CheW minibinder substitutions

The target is the CheW protein from Caldalkalibacillus.

Target sequence: MMANSKLESHKIVAFRLGTEEYGVPIGQVVSIERMQKPTKIPKVPKHIRGVLNIRQQVIPIADLRTYLLEAECTDEDDTRIIVIDVDGRSMGLVVDEAKDVLDIDPDQVQQVDLHGAASESVLGIAKVDERLIILLNMSKLLNELDPSGILQEIQHMAQLEQQDGEEAGPAEADGEGADEKVSQAAEDGLAK

Starting binder: PSEEERERLLMALIMYVYMLFVQYKDQGDIEMFYRKVMRLSKRYPEFKDELMKNYNILMAQLQ

Here is the predicted structure of the unmutated complex.
Amino acid sequence: MMANSKLESHKIVAFRLGTEEYGVPIGQVVSIERMQKPTKIPKVPKHIRGVLNIRQQVIPIADLRTYLLEAECTDEDDTRIIVIDVDGRSMGLVVDEAKDVLDIDPDQVQQVDLHGAASESVLGIAKVDERLIILLNMSKLLNELDPSGILQEIQHMAQLEQQDGEEAGPAEADGEGADEKVSQAAEDGLAK
Amino acid sequence: PSEEERERLLMALIMYVYMLFVQYKDQGDIEMFYRKVMRLSKRYPEFKDELMKNYNILMAQLQ
Repeated sequence: MMANSKLESHKIVAFRLGTEEYGVPIGQVVSIERMQKPTKIPKVPKHIRGVLNIRQQVIPIADLRTYLLEAECTDEDDTRIIVIDVDGRSMGLVVDEAKDVLDIDPDQVQQVDLHGAASESVLGIAKVDERLIILLNMSKLLNELDPSGILQEIQHMAQLEQQDGEEAGPAEADGEGADEKVSQAAEDGLAK
Repeated sequence: PSEEERERLLMALIMYVYMLFVQYKDQGDIEMFYRKVMRLSKRYPEFKDELMKNYNILMAQLQ
């Protein structure tokens, strides 16, 4: 996508972290959900809240307030989970408020040198009317949230399970009804 | 394999076990959760003890 400038609709979903507004390309947003309590996972980075089952897909949940603001975070009525997918990598992002969809003009985006301030995922700042929207590169943001590549490893593990295919479904399919199966092998071993 | 690579793989496996638990608990098929964890333990035998430890922690939450 080398000529990606003006041919693309630059619609973003605006969201709030603290007093600042951020934007994510709408094409990368799967859904916006009310906050739910994730199942905690031991020994993960503090910005990883755990996992949730959202629309029959279990995804990791990262708290952008914790990651980008280094703030103690409470979940309130406006707290939302923005579910994103970038090249098969799915993650839910906890934000203080999910706002509206905005059209931005890429020619009006000011590139800002933040010198490692918030994140290397910042593309620049768009001004829409009186609002300043910090635009994020979601691919880089996901890499920063998971620098060890754990999500890619999990995606690989899940692919291997689908290729095995045999035990993905319900219980027995061979009409036996049985929960006892392999005891016969043990009995044969004893007949020596 | 480096110690960092080993720790990364272990963390991915633990997170995946927790994701499988949530998935199959919600589906009401906890036997499939067991089968998936046992399959992981066979594929990654060097992590079997940690995998089974986390399996047991999660199953205790169903009490």

All structures and effects on binding described here are computed, and none has been measured.

1. Arg8Tyr/Ile57Lys is made on the starting binder, the initial reference. Arg8, in helix 1, lies against target Ser148 and hydrogen-bonds to its backbone, while Ile57, in helix 3, has no stable target contact. Introduced into this binder, the pair is a large setback for predicted binding. The mutant finds no reliable placement and is dropped. Lysine might disturb the binder's own packing, but the two effects cannot be separated.

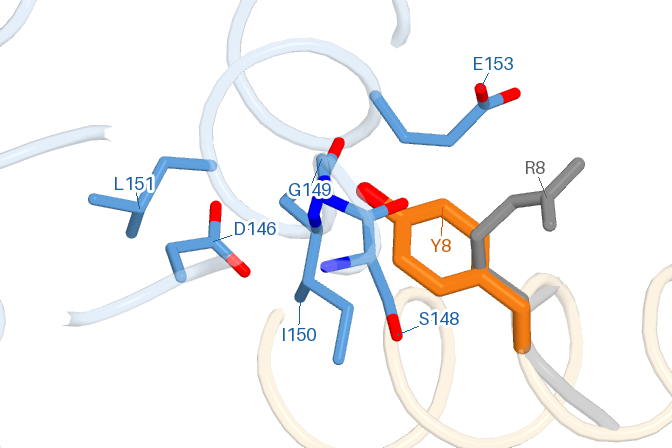
Arg8Tyr near target Ser148, Gly149 and Ile150, with the mutant laid onto the reference pose (old side chain gray, new one orange, target residues blue). Here and below, any dashes link polar atoms that lie close in one sampled model; some don't hold up in repeat predictions, and the text doesn't count them.

2. Arg8Tyr/Met15Gly changes the Ser148 contact along with Met15, which packs against target Ile41 and Ile154. The predicted binding call is a gain, and this mutant becomes the reference. Tyr8 hydrogen-bonds to the target backbone at Ser148, Gly149 and Ile150 and rests on Ser148, Ile150 and Glu153. Gly15 hardly reaches the methionine's partners. The pose shifts, and binder residues 9, 16 and 19 each lose a contact. Removing the methionine may let the helix settle differently. Tyr8 is evidently acceptable here, so mutant 1 may have suffered from Lys57 or from keeping Met15.

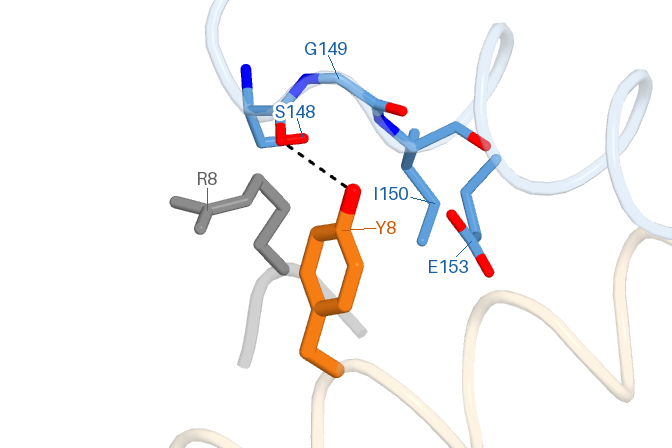
Arg8Tyr with target Ser148, Gly149, Ile150 and Glu153.

3. Leu9Thr/Ile14Phe replaces a leucine that grazes target Met157 and an isoleucine that packs against target Pro42. The pair is a large loss for predicted binding. No dependable complex is modelled, and the reference stands. Phenylalanine may fit poorly beside Pro42, or threonine may weaken the helix.

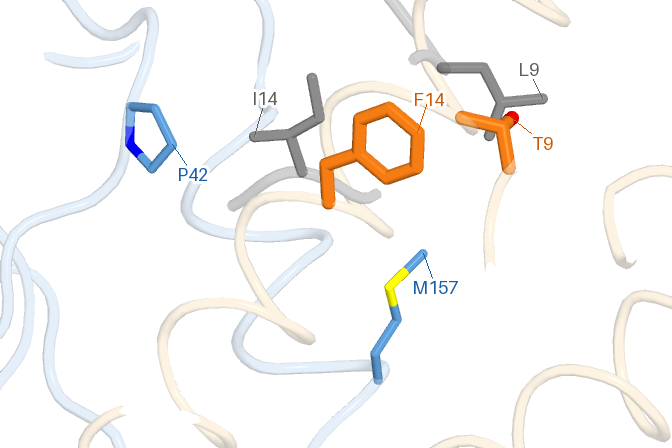
Leu9Thr/Ile14Phe with target Pro42 and Met157.

4. Tyr8Met/Met11Arg/Tyr16Lys/Asp26Gln spans much of helix 1. Tyr8 holds the target's 148–150 backbone, Met11 touches Lys43, Tyr16 covers Met157, Ala158 and Glu161, and Asp26 hydrogen-bonds to Asn53. Together the substitutions are predicted to set binding far back. The mutant has no convincing pose and is discarded. Possible causes include losing two aromatic rings and putting a positive charge near target Lys43.

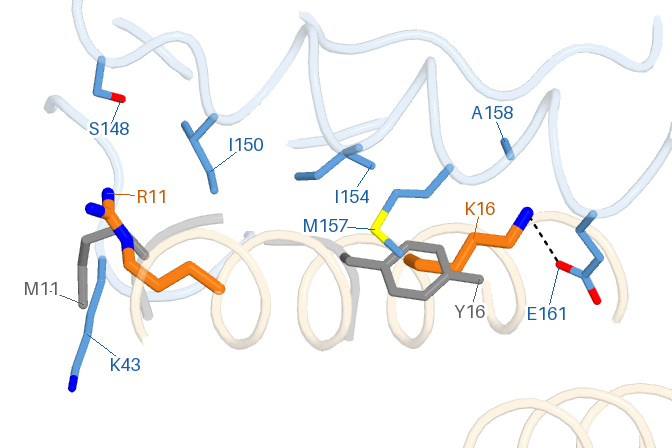
Tyr16Lys and Met11Arg with target residues including Lys43, Met157, Ala158 and Glu161.

5. Ala12Met/Val22Thr alters Ala12, which sits against target Glu153 and Met157, and Val22, which contacts target Thr39, Asn53 and Val58. The computed binding call is a large loss. The binder's position becomes uncertain, and neither substitution is kept. Threonine has nearly the shape of valine, but its hydroxyl may be costly to bury against Val58. Methionine could also be responsible.

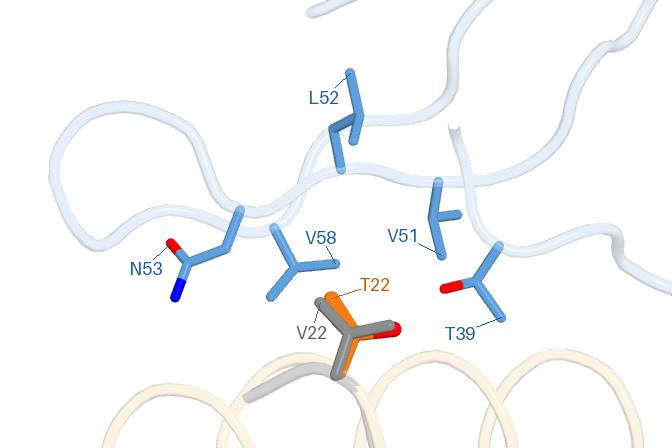
Val22Thr near target Thr39, Val51, Asn53 and Val58, with the mutant laid onto the reference pose.

6. Tyr18Leu replaces a ring that lies along the target loop at Lys40, Ile41 and Pro42. The substitution is a large loss for predicted binding. It leaves no reliable pose, so Tyr18 stays. With only one residue changed, the effect belongs to this position. Aromatic rings often stack well on proline, and leucine probably lacks the broad, flat face needed to cover this loop.

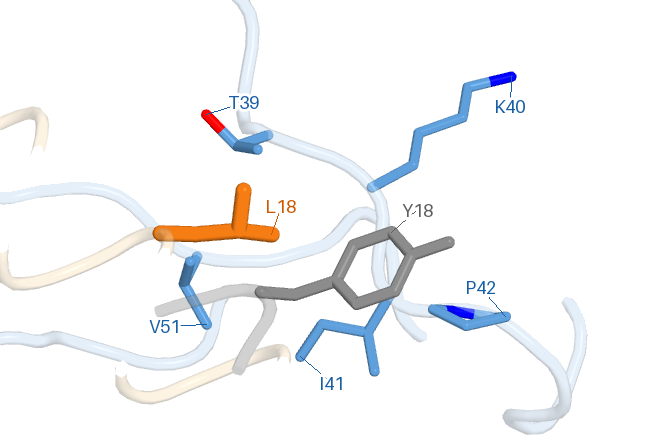
Tyr18Leu with target Lys40, Ile41, Pro42 and their neighbours.

7. Ala12Arg/Tyr16Leu changes two residues facing a target helix, Ala12 at Glu153 and Met157, and Tyr16 at Met157, Ala158 and Glu161. In this binder the pair is a neutral change for predicted binding, and the reference stands. Arg12 adds a salt bridge to Glu153 and a contact with Ile150, while Leu16 keeps the tyrosine's partners. Binder Met19 gains Val51 and Gln155, and Tyr8 trades its bonds to Ser148 and Gly149 for one to Glu153. Gains and losses may cancel. Position 12 can evidently hold a long side chain, so length alone is unlikely to explain mutant 5.

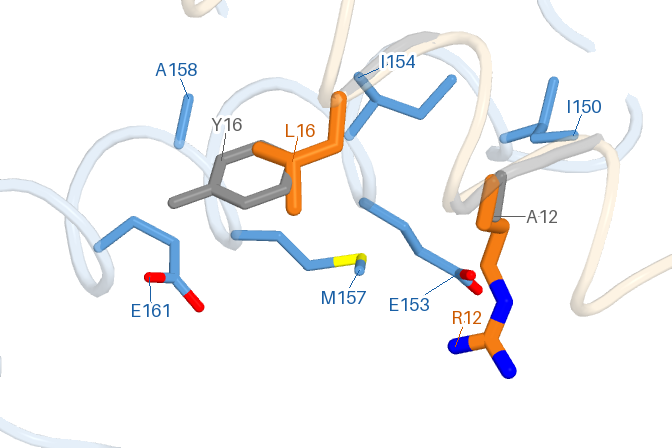
Ala12Arg/Tyr16Leu near target Glu153, Met157 and Glu161, with the reference binder laid onto the mutant's pose.

8. Tyr8Trp/Leu58Phe enlarges the ring bonded to the target's 148–150 backbone and replaces a helix 3 leucine with no lasting target contact. The predicted binding call is a large loss. No trustworthy placement emerges, and the mutant is dropped. Tryptophan may fit the loop badly, or phenylalanine may strain the packing between the binder's helices.

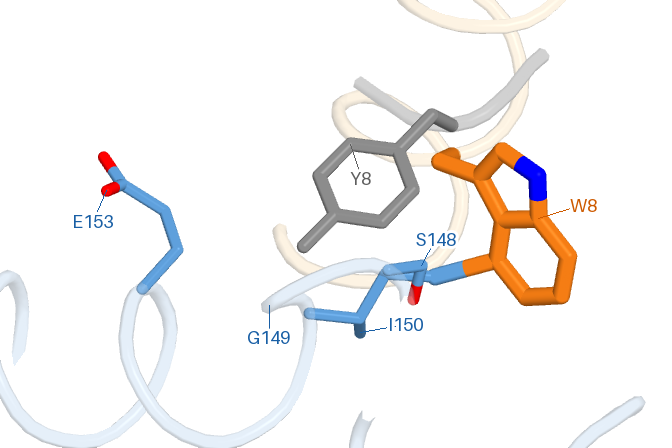
Tyr8Trp with target Ser148, Gly149, Ile150 and Glu153.

9. Glu7Trp/Tyr8Phe replaces a glutamate that only brushes target Lys43 and removes the hydroxyl from Tyr8, beside the target's 148–150 loop. The pair is predicted to be binding-neutral and is not carried forward. In a shifted pose, Phe8 packs against Gly149, Ile150 and Glu153 without hydrogen bonds, Trp7 also meets Ile150, and binder Met19 reaches Val51. The hydroxyl seems dispensable here, perhaps because the added nonpolar contact makes up for it.

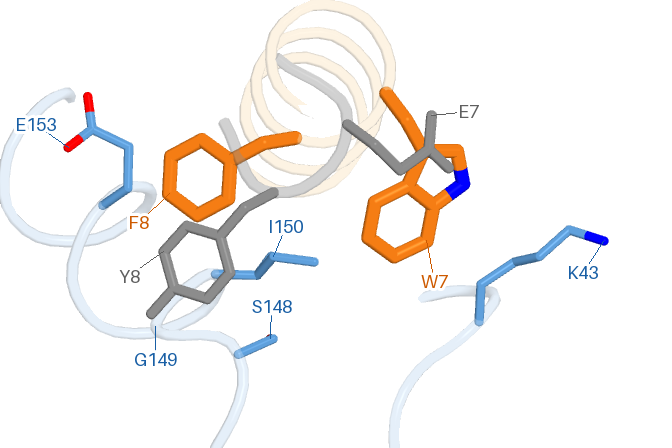
Tyr8Phe and Glu7Trp with target Lys43, Ser148, Gly149, Ile150 and Glu153.

10. Glu7Lys/Tyr16Glu reverses a charge at the fringe of target Lys43 and replaces the ring over target Met157, Ala158 and Glu161. Introduced into the reference, the pair is a large setback for predicted binding. The mutant has no settled pose and is discarded. Each new residue could face a like charge. Lys16 also appeared in a large loss while Leu16 was tolerated, which suggests that position 16 prefers a hydrophobic side chain.

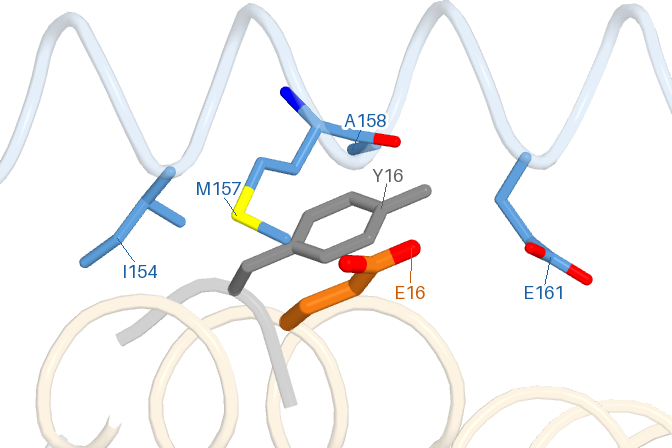
Tyr16Glu with target Ile154, Met157, Ala158 and Glu161.

11. Met11Tyr replaces the methionine resting against target Lys43. The computed binding call is a gain, and the mutant becomes the reference. Tyr11 has the same partner, and its ring may offer the lysine a broader surface. Farther away, target Glu161 gains a contact with binder Leu20 and a hydrogen bond from Tyr24, while losing its salt bridge to binder Arg39. The substitution accounts for the gain, but the contacts do not settle how.

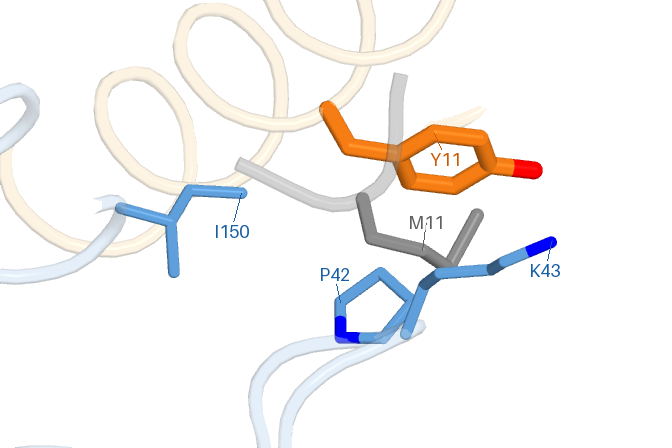
Met11Tyr with target Pro42, Lys43 and Ile150.

12. Ala12Gln/Ile14Leu changes the alanine against target Glu153 and the isoleucine against target Pro42. The pair is a large loss for predicted binding. No credible complex results, so the reference is retained. Both substitutions tried at position 14 accompany large losses, hinting that isoleucine's branching suits this spot, although neither was tested alone.

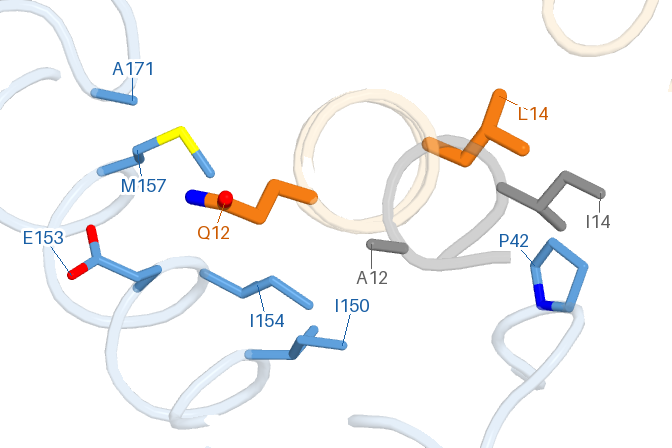
Ala12Gln/Ile14Leu with target residues including Pro42, Ile150 and Glu153.

13. Tyr8Ala/Val22Glu removes the ring at the target's 148–150 loop and puts an acid where valine meets target Thr39, Asn53 and Val58. These substitutions are a large setback for modelled binding. The binder cannot be placed reliably, and both are dropped. Alanine offers little packing surface, while glutamate would bring charge to a partly hydrophobic patch. Either could be enough.

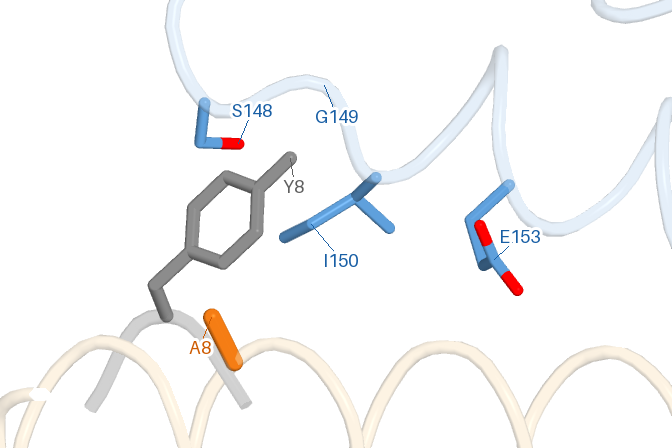
Tyr8Ala with target Ser148, Gly149, Ile150 and Glu153.

14. Ala12Val/Gln23Lys changes Ala12, against target Glu153, and Gln23, which skims target Val58 and Glu161. The predicted binding call is a gain, making this mutant the reference. The pose shifts, Val12 packs against both Ile150 and Glu153, and Lys23 forms a salt bridge with Glu161. Added nonpolar contact and a complementary charge are both plausible contributors, and their shares are unknown.

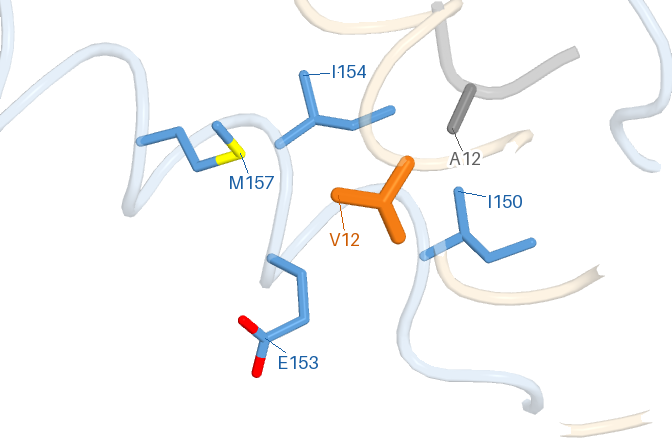
Ala12Val with target Ile150, Glu153, Ile154 and Met157.

15. Leu9Met/Met19Tyr/Leu20Gln/Asp26Ala alters four helix 1 residues. Leu9 has no consistent target contact, Met19 touches Val58, Ile154 and Ala158, Leu20 lies against Glu161, and Asp26 hydrogen-bonds to Asn53. The set is a gain for predicted binding and becomes the reference. In a shifted pose, Tyr19 spans target Ile41, Val51, Val58 and Ile154, and Met9 meets Pro170. Gln20 scarcely reaches Glu161, and Ala26 touches Asn53 without the hydrogen bond. Binder Tyr16 gains Ile154 and Val22 gains Val51, while Tyr8 loses its bond to Ser148. Tyr19 may help by covering hydrophobic surface that Met15 once occupied, but no substitution is isolated.

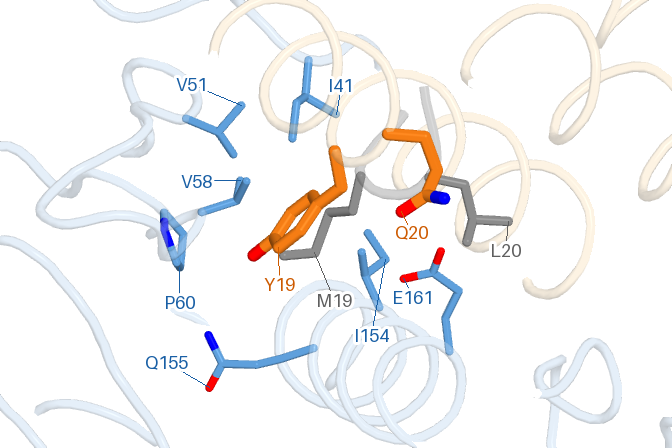
Met19Tyr and Leu20Gln with target residues including Ile41, Val51, Val58, Ile154 and Glu161.

Mutant 15 is the best design overall, with a confidently modelled interface and far better predicted binding than the start. It carries Arg8Tyr/Leu9Met/Met11Tyr/Ala12Val/Met15Gly/Met19Tyr/Leu20Gln/Gln23Lys/Asp26Ala.

Final binder: PSEEEREYMLYVLIGYVYYQFVKYKAQGDIEMFYRKVMRLSKRYPEFKDELMKNYNILMAQLQ

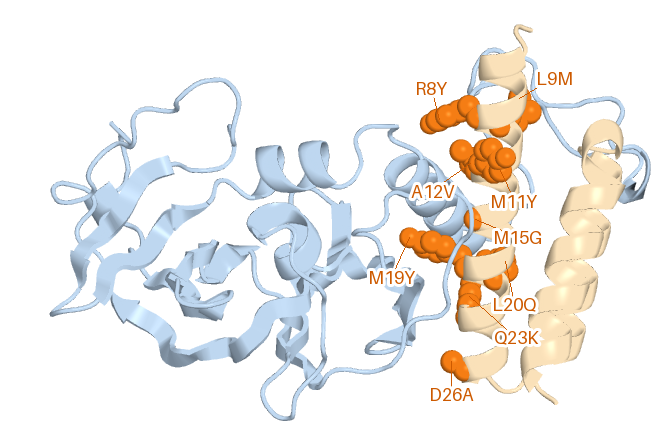
The final complex, with the target pale blue, the binder pale orange and side chains that differ from the start as orange spheres.

Against this target, the predictions favor a binder helix with an aromatic and hydrophobic face. Tyrosines at binder positions 18 and 11, beside the target's Lys40–Lys43 loop, have the clearest support because both positions were tested alone. Combined substitutions suggest tyrosine or phenylalanine at 8 beside target Ile150, valine at 12, isoleucine at 14 against target Pro42, and a hydrophobic residue at 16 over target Met157. The patch around target Ile41, Val51, Val58 and Ile154 is well served by binder Tyr19 and Val22, with glycine at 15. Target Glu161 takes polar partners, namely binder Lys23, Tyr24 and, from helix 2, Lys36.

The predictions argue most directly against leucine at binder position 18. Less certainly, they disfavor charge at 16, polar residues at 22, replacing Ile14, and alanine, methionine or tryptophan at 8. Both mutants that alter helix 3 fare much worse, so positions away from the target should not be assumed free to change.